# Reading the interface between a minibinder and a small GTPase

The target is a small monomeric GTPase from a chytrid fungus (Chytridiomycota incertae sedis), and the sequence may cover just one domain of the protein.

Target sequence: MVATTEAPANTSALEAKKVVVVGSASSGKSALVQRNKSSLKIWCCGGHERYRALLEQFFVGASAVILCFDMLSTQSFQELPFWYNEFKRNSPDALAIIVGTKSDDADSIKVPVQDALKQAKEWSVEFRAVSSKTGMNVTELFDHVMTNLP

Starting minibinder, 63 residues: MKSEEELKREAKELAEKVARRYKEETGEEFSDDELEGLYEMILSFMTYDKSEQEILDEIDRNQ

Predicted structure:
């Protein structure tokens, strides 16, 4: 049960861990989050945010950060460095993973897996390709996050 | 207790209110991408952490 009552103190006695999912508006992060069946508390944000203080508070207490892009959209991949830098600035001890969505449409892929793997290597994080449409690799992603939280 | 749909509606309304205040105060509009990002962030806060008024207070307090 997600017990969001009146303004709870998120970092208190709850056993559920906070996971932040970020990426451009078109990254497919909403569909990914909707497939989450774990007890994780999922905080989702994309797009340019003009209120820096809110963005900083958004990351407070994050145990993991999913850096989400759409494998069919080079623009969403090009926005990853912004989100990586926000993760490093605000929650550098969190587990970070690059996730490429919409991997089920191989003929339409615009971001080669090799580019994503190169980026992951440069940032010393893992890369995982998932499909929210088919559910491919989504359970494995969240299970991996649960197992490897710091 | 609010439903998921009620929270989404309230978060969208608050995001639009904030964008309108911003335009009144600065003359600048939020792009669609910026408005969507603000909505998502507000929804996360309203789901787990903050009331609408606490979000507004934070917006007014900090840059």

The site on the target runs from a strand (K41 to C45) through a loop (G46 to Y51) into a helix (R52 to F58), with A25, K29 and S30 alongside. The binder lays its second helix against the strand, while its first helix reaches the target's loop and its third meets the target's helix.

All structures and binding effects here are predicted by a model, so experiments might show something different. Each step alters the parent, the best design so far, and is compared with it. Changes always refer to binder residues.

## 1. G37W+F45M

G37W+F45M ranks far lower than the parent. Both positions lie in helix 2, where G37 just grazes target C45, G46 and G47, and F45 nestles among target W43, L54, Q57 and F58. The variant cannot be placed reliably. Tryptophan may crowd the target's backbone, and methionine may fill the aromatic patch less well, but the effects cannot be separated.

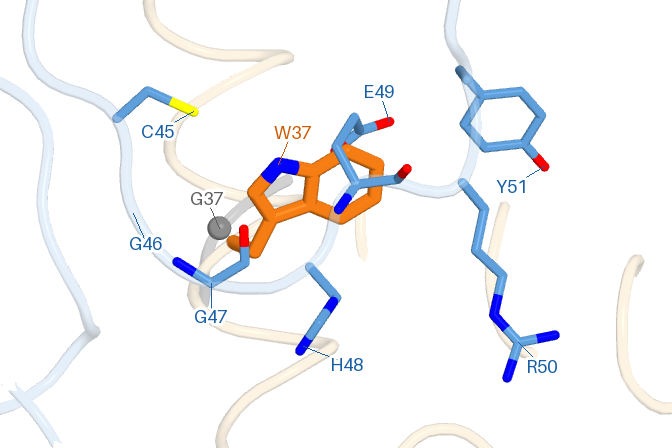
G37W is laid onto the parent's pose near target C45 to Y51, with the old side chain gray, the new one orange and target residues blue. The close-ups each come from a single predicted structure, whose polar contacts are dashed; the text goes by what most predictions agree on, which may be fewer bonds.

## 2. Y22W+Y48M

Y22W+Y48M is predicted to be strongly deleterious. In the parent, Y22 of helix 1 hydrogen-bonds to target R50, while Y48 of helix 2 rests against target K41 and W43 and hydrogen-bonds to the I42 backbone. No dependable binding mode emerges. Each change removes a tyrosine hydroxyl and alters the shape, so either could be responsible.

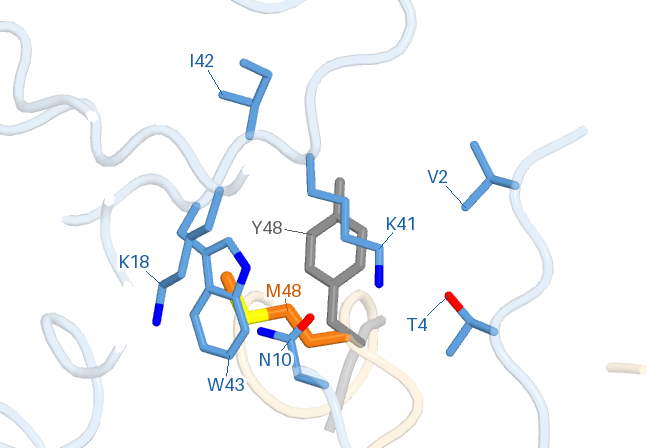
Y48M is overlaid on the parent's pose beside target K41, I42 and W43.

## 3. N62D

N62D, in helix 3, is predicted to be neutral. Asparagine touches target A53; aspartate also reaches Y51 and hydrogen-bonds to the backbone of R52 and A53. A carboxylate generally suits the exposed amides at the start of a helix, yet these added bonds bring no clear gain, and the parent stays.

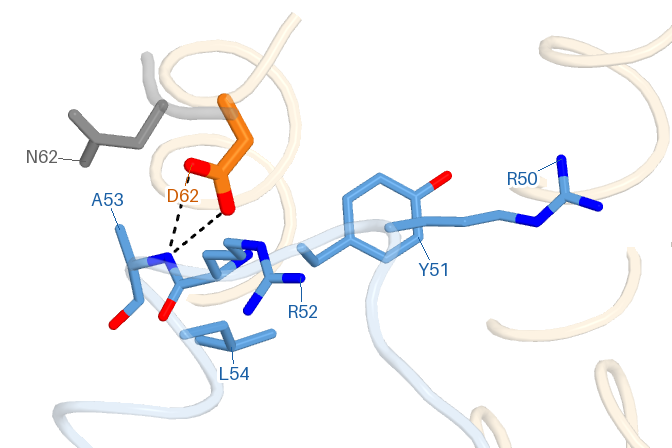
N62D appears near target Y51, R52 and A53, with the old binder laid onto the new pose.

## 4. S44D+K50H

With S44D+K50H, the design ranks much worse. S44 in helix 2 lies against target W43 and hydrogen-bonds to the C44 backbone, and the binder's loop residue K50 hydrogen-bonds to target Q57. The variant's placement is uncertain. Burying a charge against the strand could be costly, though histidine may contribute too.

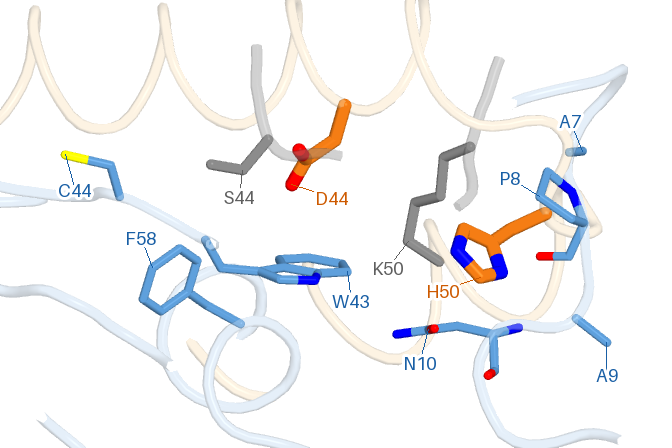
S44D+K50H is superimposed on the parent's pose near target W43, C44 and F58.

## 5. Y48H

Y48H ranks lower. Histidine keeps contact with target W43 and hydrogen-bonds to it, but gives up tyrosine's contacts with K41 and the I42 backbone. Nearby, binder D49 loses target W43 and binder K50 loses its bond to target Q57. The longer tyrosine seems better able to span this end of the strand.

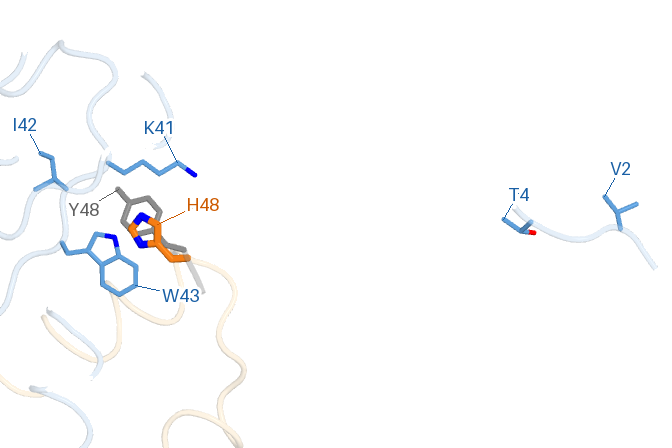
Y48H is shown with target K41, I42 and W43.

## 6. E34Q

E34Q, in helix 2, leaves the ranking about the same and is not kept. Glutamine still leans on target H48 but cannot form the salt bridge with R50. That bridge appears dispensable, perhaps because binder E28 also pairs with the arginine.

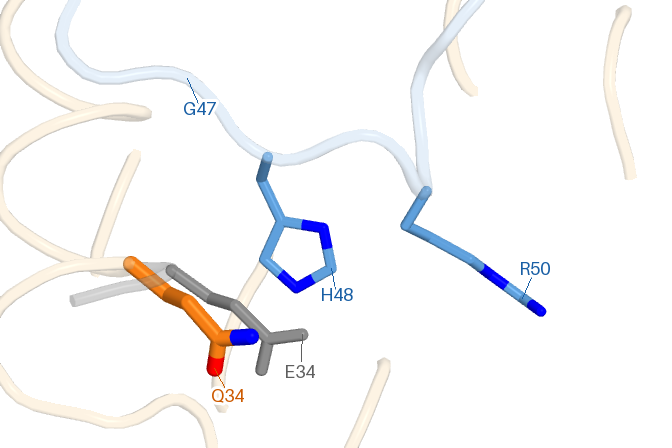
E34Q is shown beside target G47, H48 and R50.

## 7. E54K

The charge reversal E54K is predicted to be deleterious. Neither residue at this helix 3 position makes steady contact with the target. Elsewhere, binder D49 leaves target W43, and binder K50 and E58 lose their hydrogen bonds to target Q57. An indirect effect on the neighboring binder loop is plausible.

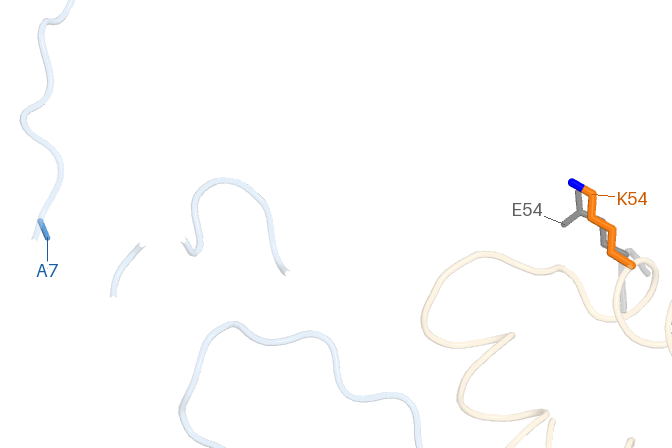
E54K is shown with target A7.

## 8. S51R

S51R ranks worse than the parent. The serine sits in the loop before helix 3 with no lasting target contact, and the arginine variant has no trustworthy placement. The contacts do not explain this result.

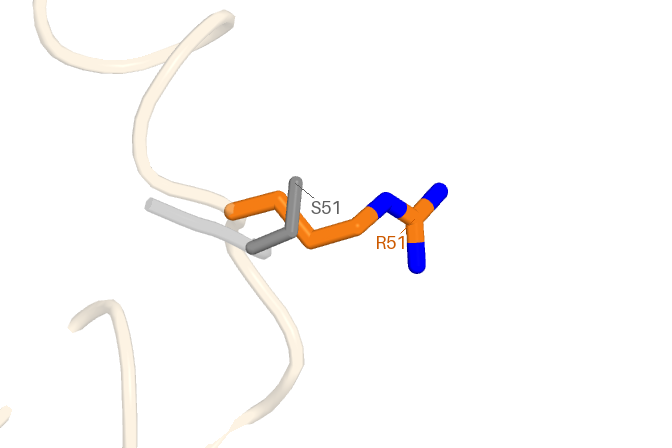
S51R is shown with no target residue near enough to draw.

## 9. D33G+E40Q

D33G+E40Q, both in helix 2, ranks lower. Before the change, D33 touches target A25, while E40 forms a salt bridge with target K29, lies against C44 and hydrogen-bonds to the G46 backbone. The new complex is too uncertain to read. Glycine may loosen the helix and glutamine removes a charge, but neither is tested alone.

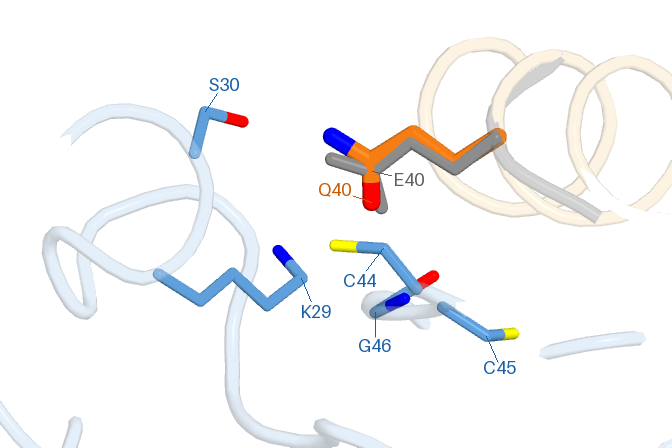
E40Q is laid onto the parent's pose near target K29, S30, C44 and G46.

## 10. E58L+N62D

E58L+N62D is predicted to be beneficial and becomes the parent. In helix 3, L58 keeps glutamate's contact with target L54 and trades a hydrogen bond to Q57 for packing against it. D62 again bonds to the backbone of target R52 and A53, touching Y51 as well, and binder E40 gains contact with target C45.

Since N62D alone is neutral, the gain appears to need E58L, by itself or together with the aspartate. Leucine is plausibly a better neighbor than a carboxylate for the nonpolar target L54.

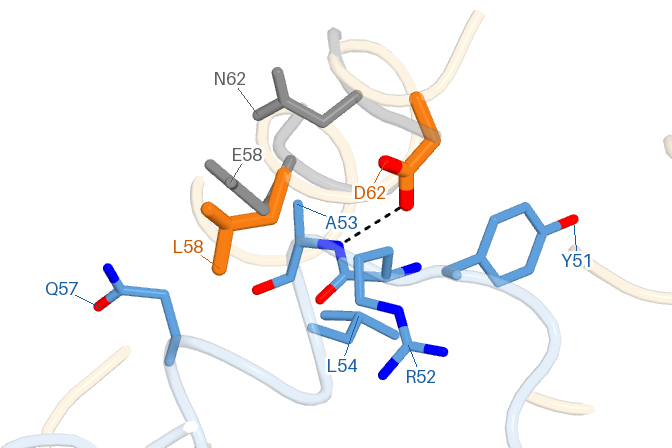
E58L+N62D is shown against target Y51, R52, A53, L54 and Q57.

## 11. E34N

E34N ranks level with the new parent, which is retained. The shorter, uncharged side chain gives up packing and a salt bridge with target R50, and hydrogen-bonds to the H48 backbone instead. As in step 6, this position does not seem to need a charge.

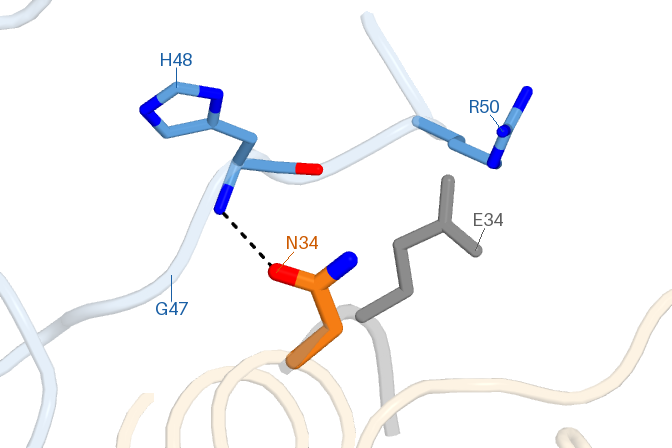
E34N is shown near target G47, H48 and R50.

## 12. M41F

M41F, in the middle of helix 2, ranks worse. Methionine contacts target C45, E49, L54, L55 and F58; phenylalanine keeps all but E49, and binder L38 gains packing with target Y51. Such similar contacts explain little, although a rigid ring may fit this pocket less comfortably than a flexible chain.

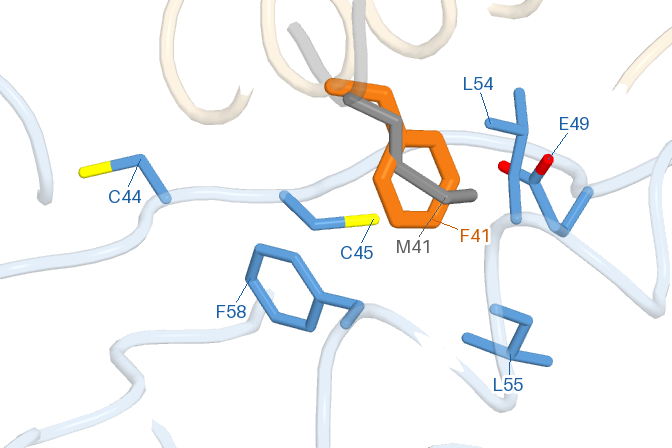
M41F is shown among target C45, E49, L54, L55 and F58.

## 13. L38F

L38F ranks higher and is carried forward. Leucine at this helix 2 position only brushes target E49, Y51 and L54, whereas phenylalanine settles against Y51 and L54. The larger ring probably fills spare room. Other contacts shift too: binder Y22 gains target Y51 as binder F30 loses it, binder D33 gains target A25, and binder E40 loses target C45.

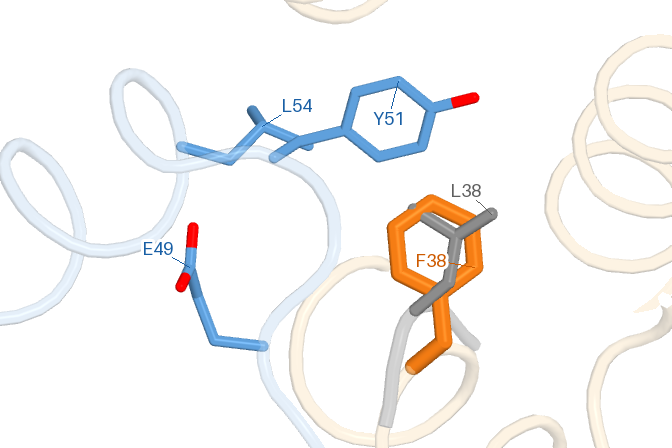
L38F is shown with target E49, Y51 and L54.

## 14. E40F

E40F is predicted to be deleterious. Glutamate pairs with target K29, hydrogen-bonds to S30 and touches C44. Phenylalanine lies against S30 and C44 but can make neither polar interaction. Binder K50 gains some packing, while binder Y22, E36 and Y48 lose some. This polar corner seems to favor a carboxylate, which also fits step 9.

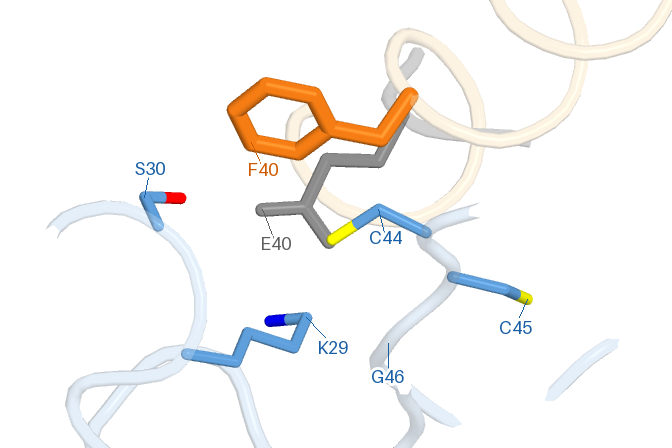
E40F is shown beside target K29, S30 and C44.

## 15. K50Y

K50Y ranks better, giving a new parent. In the outgoing parent, this loop lysine scarcely reaches target Q57. Tyrosine rests against both W43 and Q57 and hydrogen-bonds to the latter, so its combination of ring and hydroxyl probably suits this partly polar surface. Binder M41 also gains contact with target L55, and binder R61 with target A53.

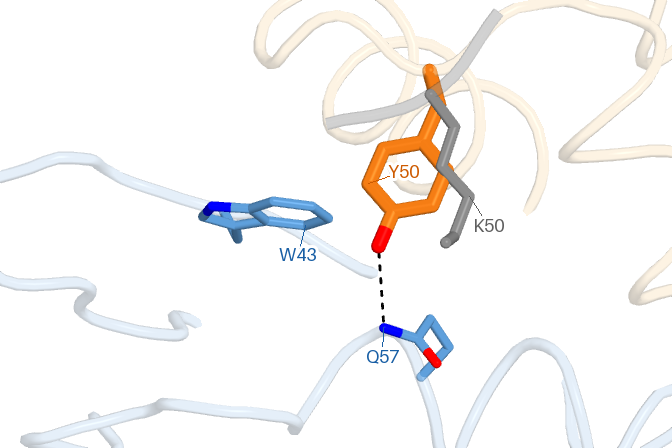
K50Y is shown with target W43 and Q57.

## 16. E29I

E29I is predicted to be neutral and is not adopted. In the loop after helix 1, E29 hydrogen-bonds through its backbone to target R50, which isoleucine only skims. Binder M41 meanwhile picks up target E49. The glutamate side chain appears to matter little here.

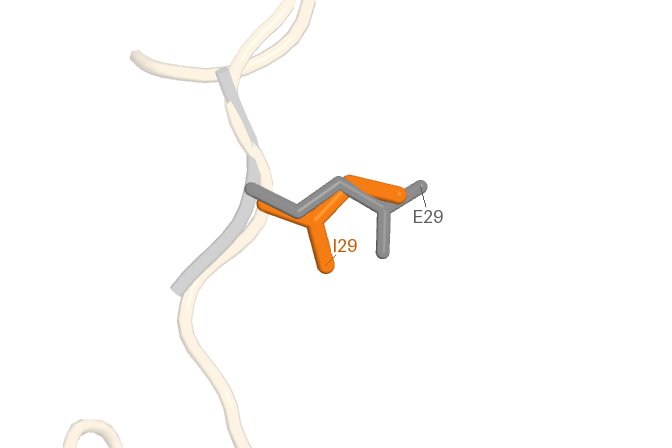
E29I is shown without target residues, none being close enough to draw.

## 17. Y22H+M41E

Y22H+M41E ranks about the same, so the parent stands. H22 preserves the hydrogen bond to target R50 but loses tyrosine's packing with R50 and Y51. E41 retains the backbone bond to target C44 and contact with C45 and L54, but no longer reaches L55 or F58. Binder F38 also loses target L54.

The lost contacts do not account for an unchanged ranking. Taken with step 12, the result suggests that position 41 tolerates a flexible chain better than a ring, though the two changes could offset each other.

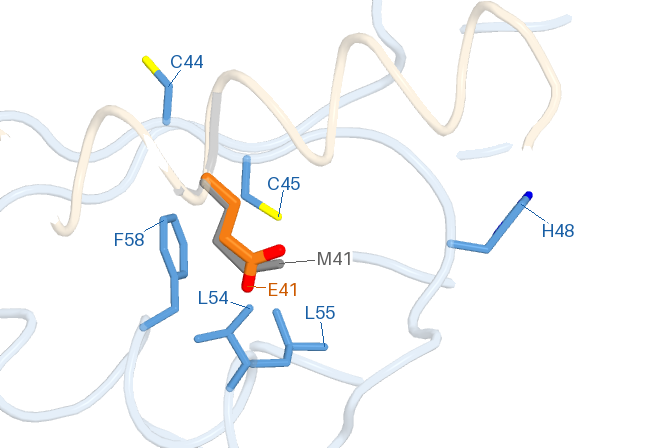
M41E is shown among target C44, C45, H48, L54, L55 and F58.

## 18. F38L

The reversion F38L ranks lower, and phenylalanine stays. The ring contacts target H48, Y51 and L54, whereas leucine holds only Y51. Binder F30 and M41 gain contacts, but binder E28 and E29 lose their bonds to target R50, and binder E36 leaves target A25. This agrees with step 13 and suggests that the ring also helps seat neighboring residues.

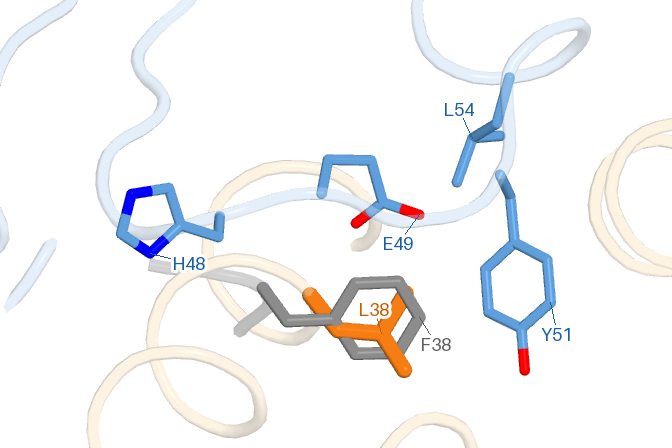
F38L is shown with target H48, E49, Y51 and L54.

## The final design and what the predictions favor

The best design is the one from step 15, carrying L38F+K50Y+E58L+N62D. It ranks far higher than the start, and its interface is predicted with confidence.

Final sequence: MKSEEELKREAKELAEKVARRYKEETGEEFSDDELEGFYEMILSFMTYDYSEQEILDLIDRDQ

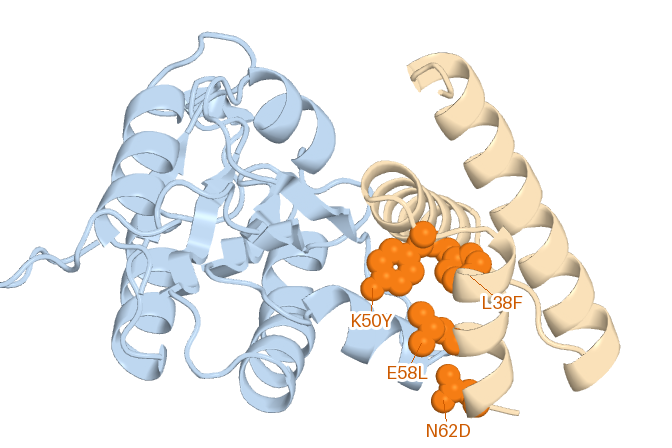
The final complex has the target in pale blue and the binder in pale orange, with the side chains of L38F, K50Y, E58L and N62D as orange spheres.

The predictions favor fuller packing around target W43, Y51 and L54. The clearest evidence is for phenylalanine at binder position 38 and tyrosine at 50, each tested alone. Leucine at 58 is favored in combination with aspartate at 62, which caps the target's helix.

Helix 2 carries the core of the modelled interface, preferring an acid at 40 opposite target K29, a flexible chain at 41 and tyrosine at 48. Keeping the binder's small G37 and S44 and aromatic F45 is prudent, although that evidence comes only from paired changes. Binder positions 29 and 34 tolerate losing their charge.

The changes to avoid, on these predictions, are phenylalanine at binder position 40 or 41, histidine at 48, and positive residues at 51 and 54, even though those last two positions make no steady contact with the target.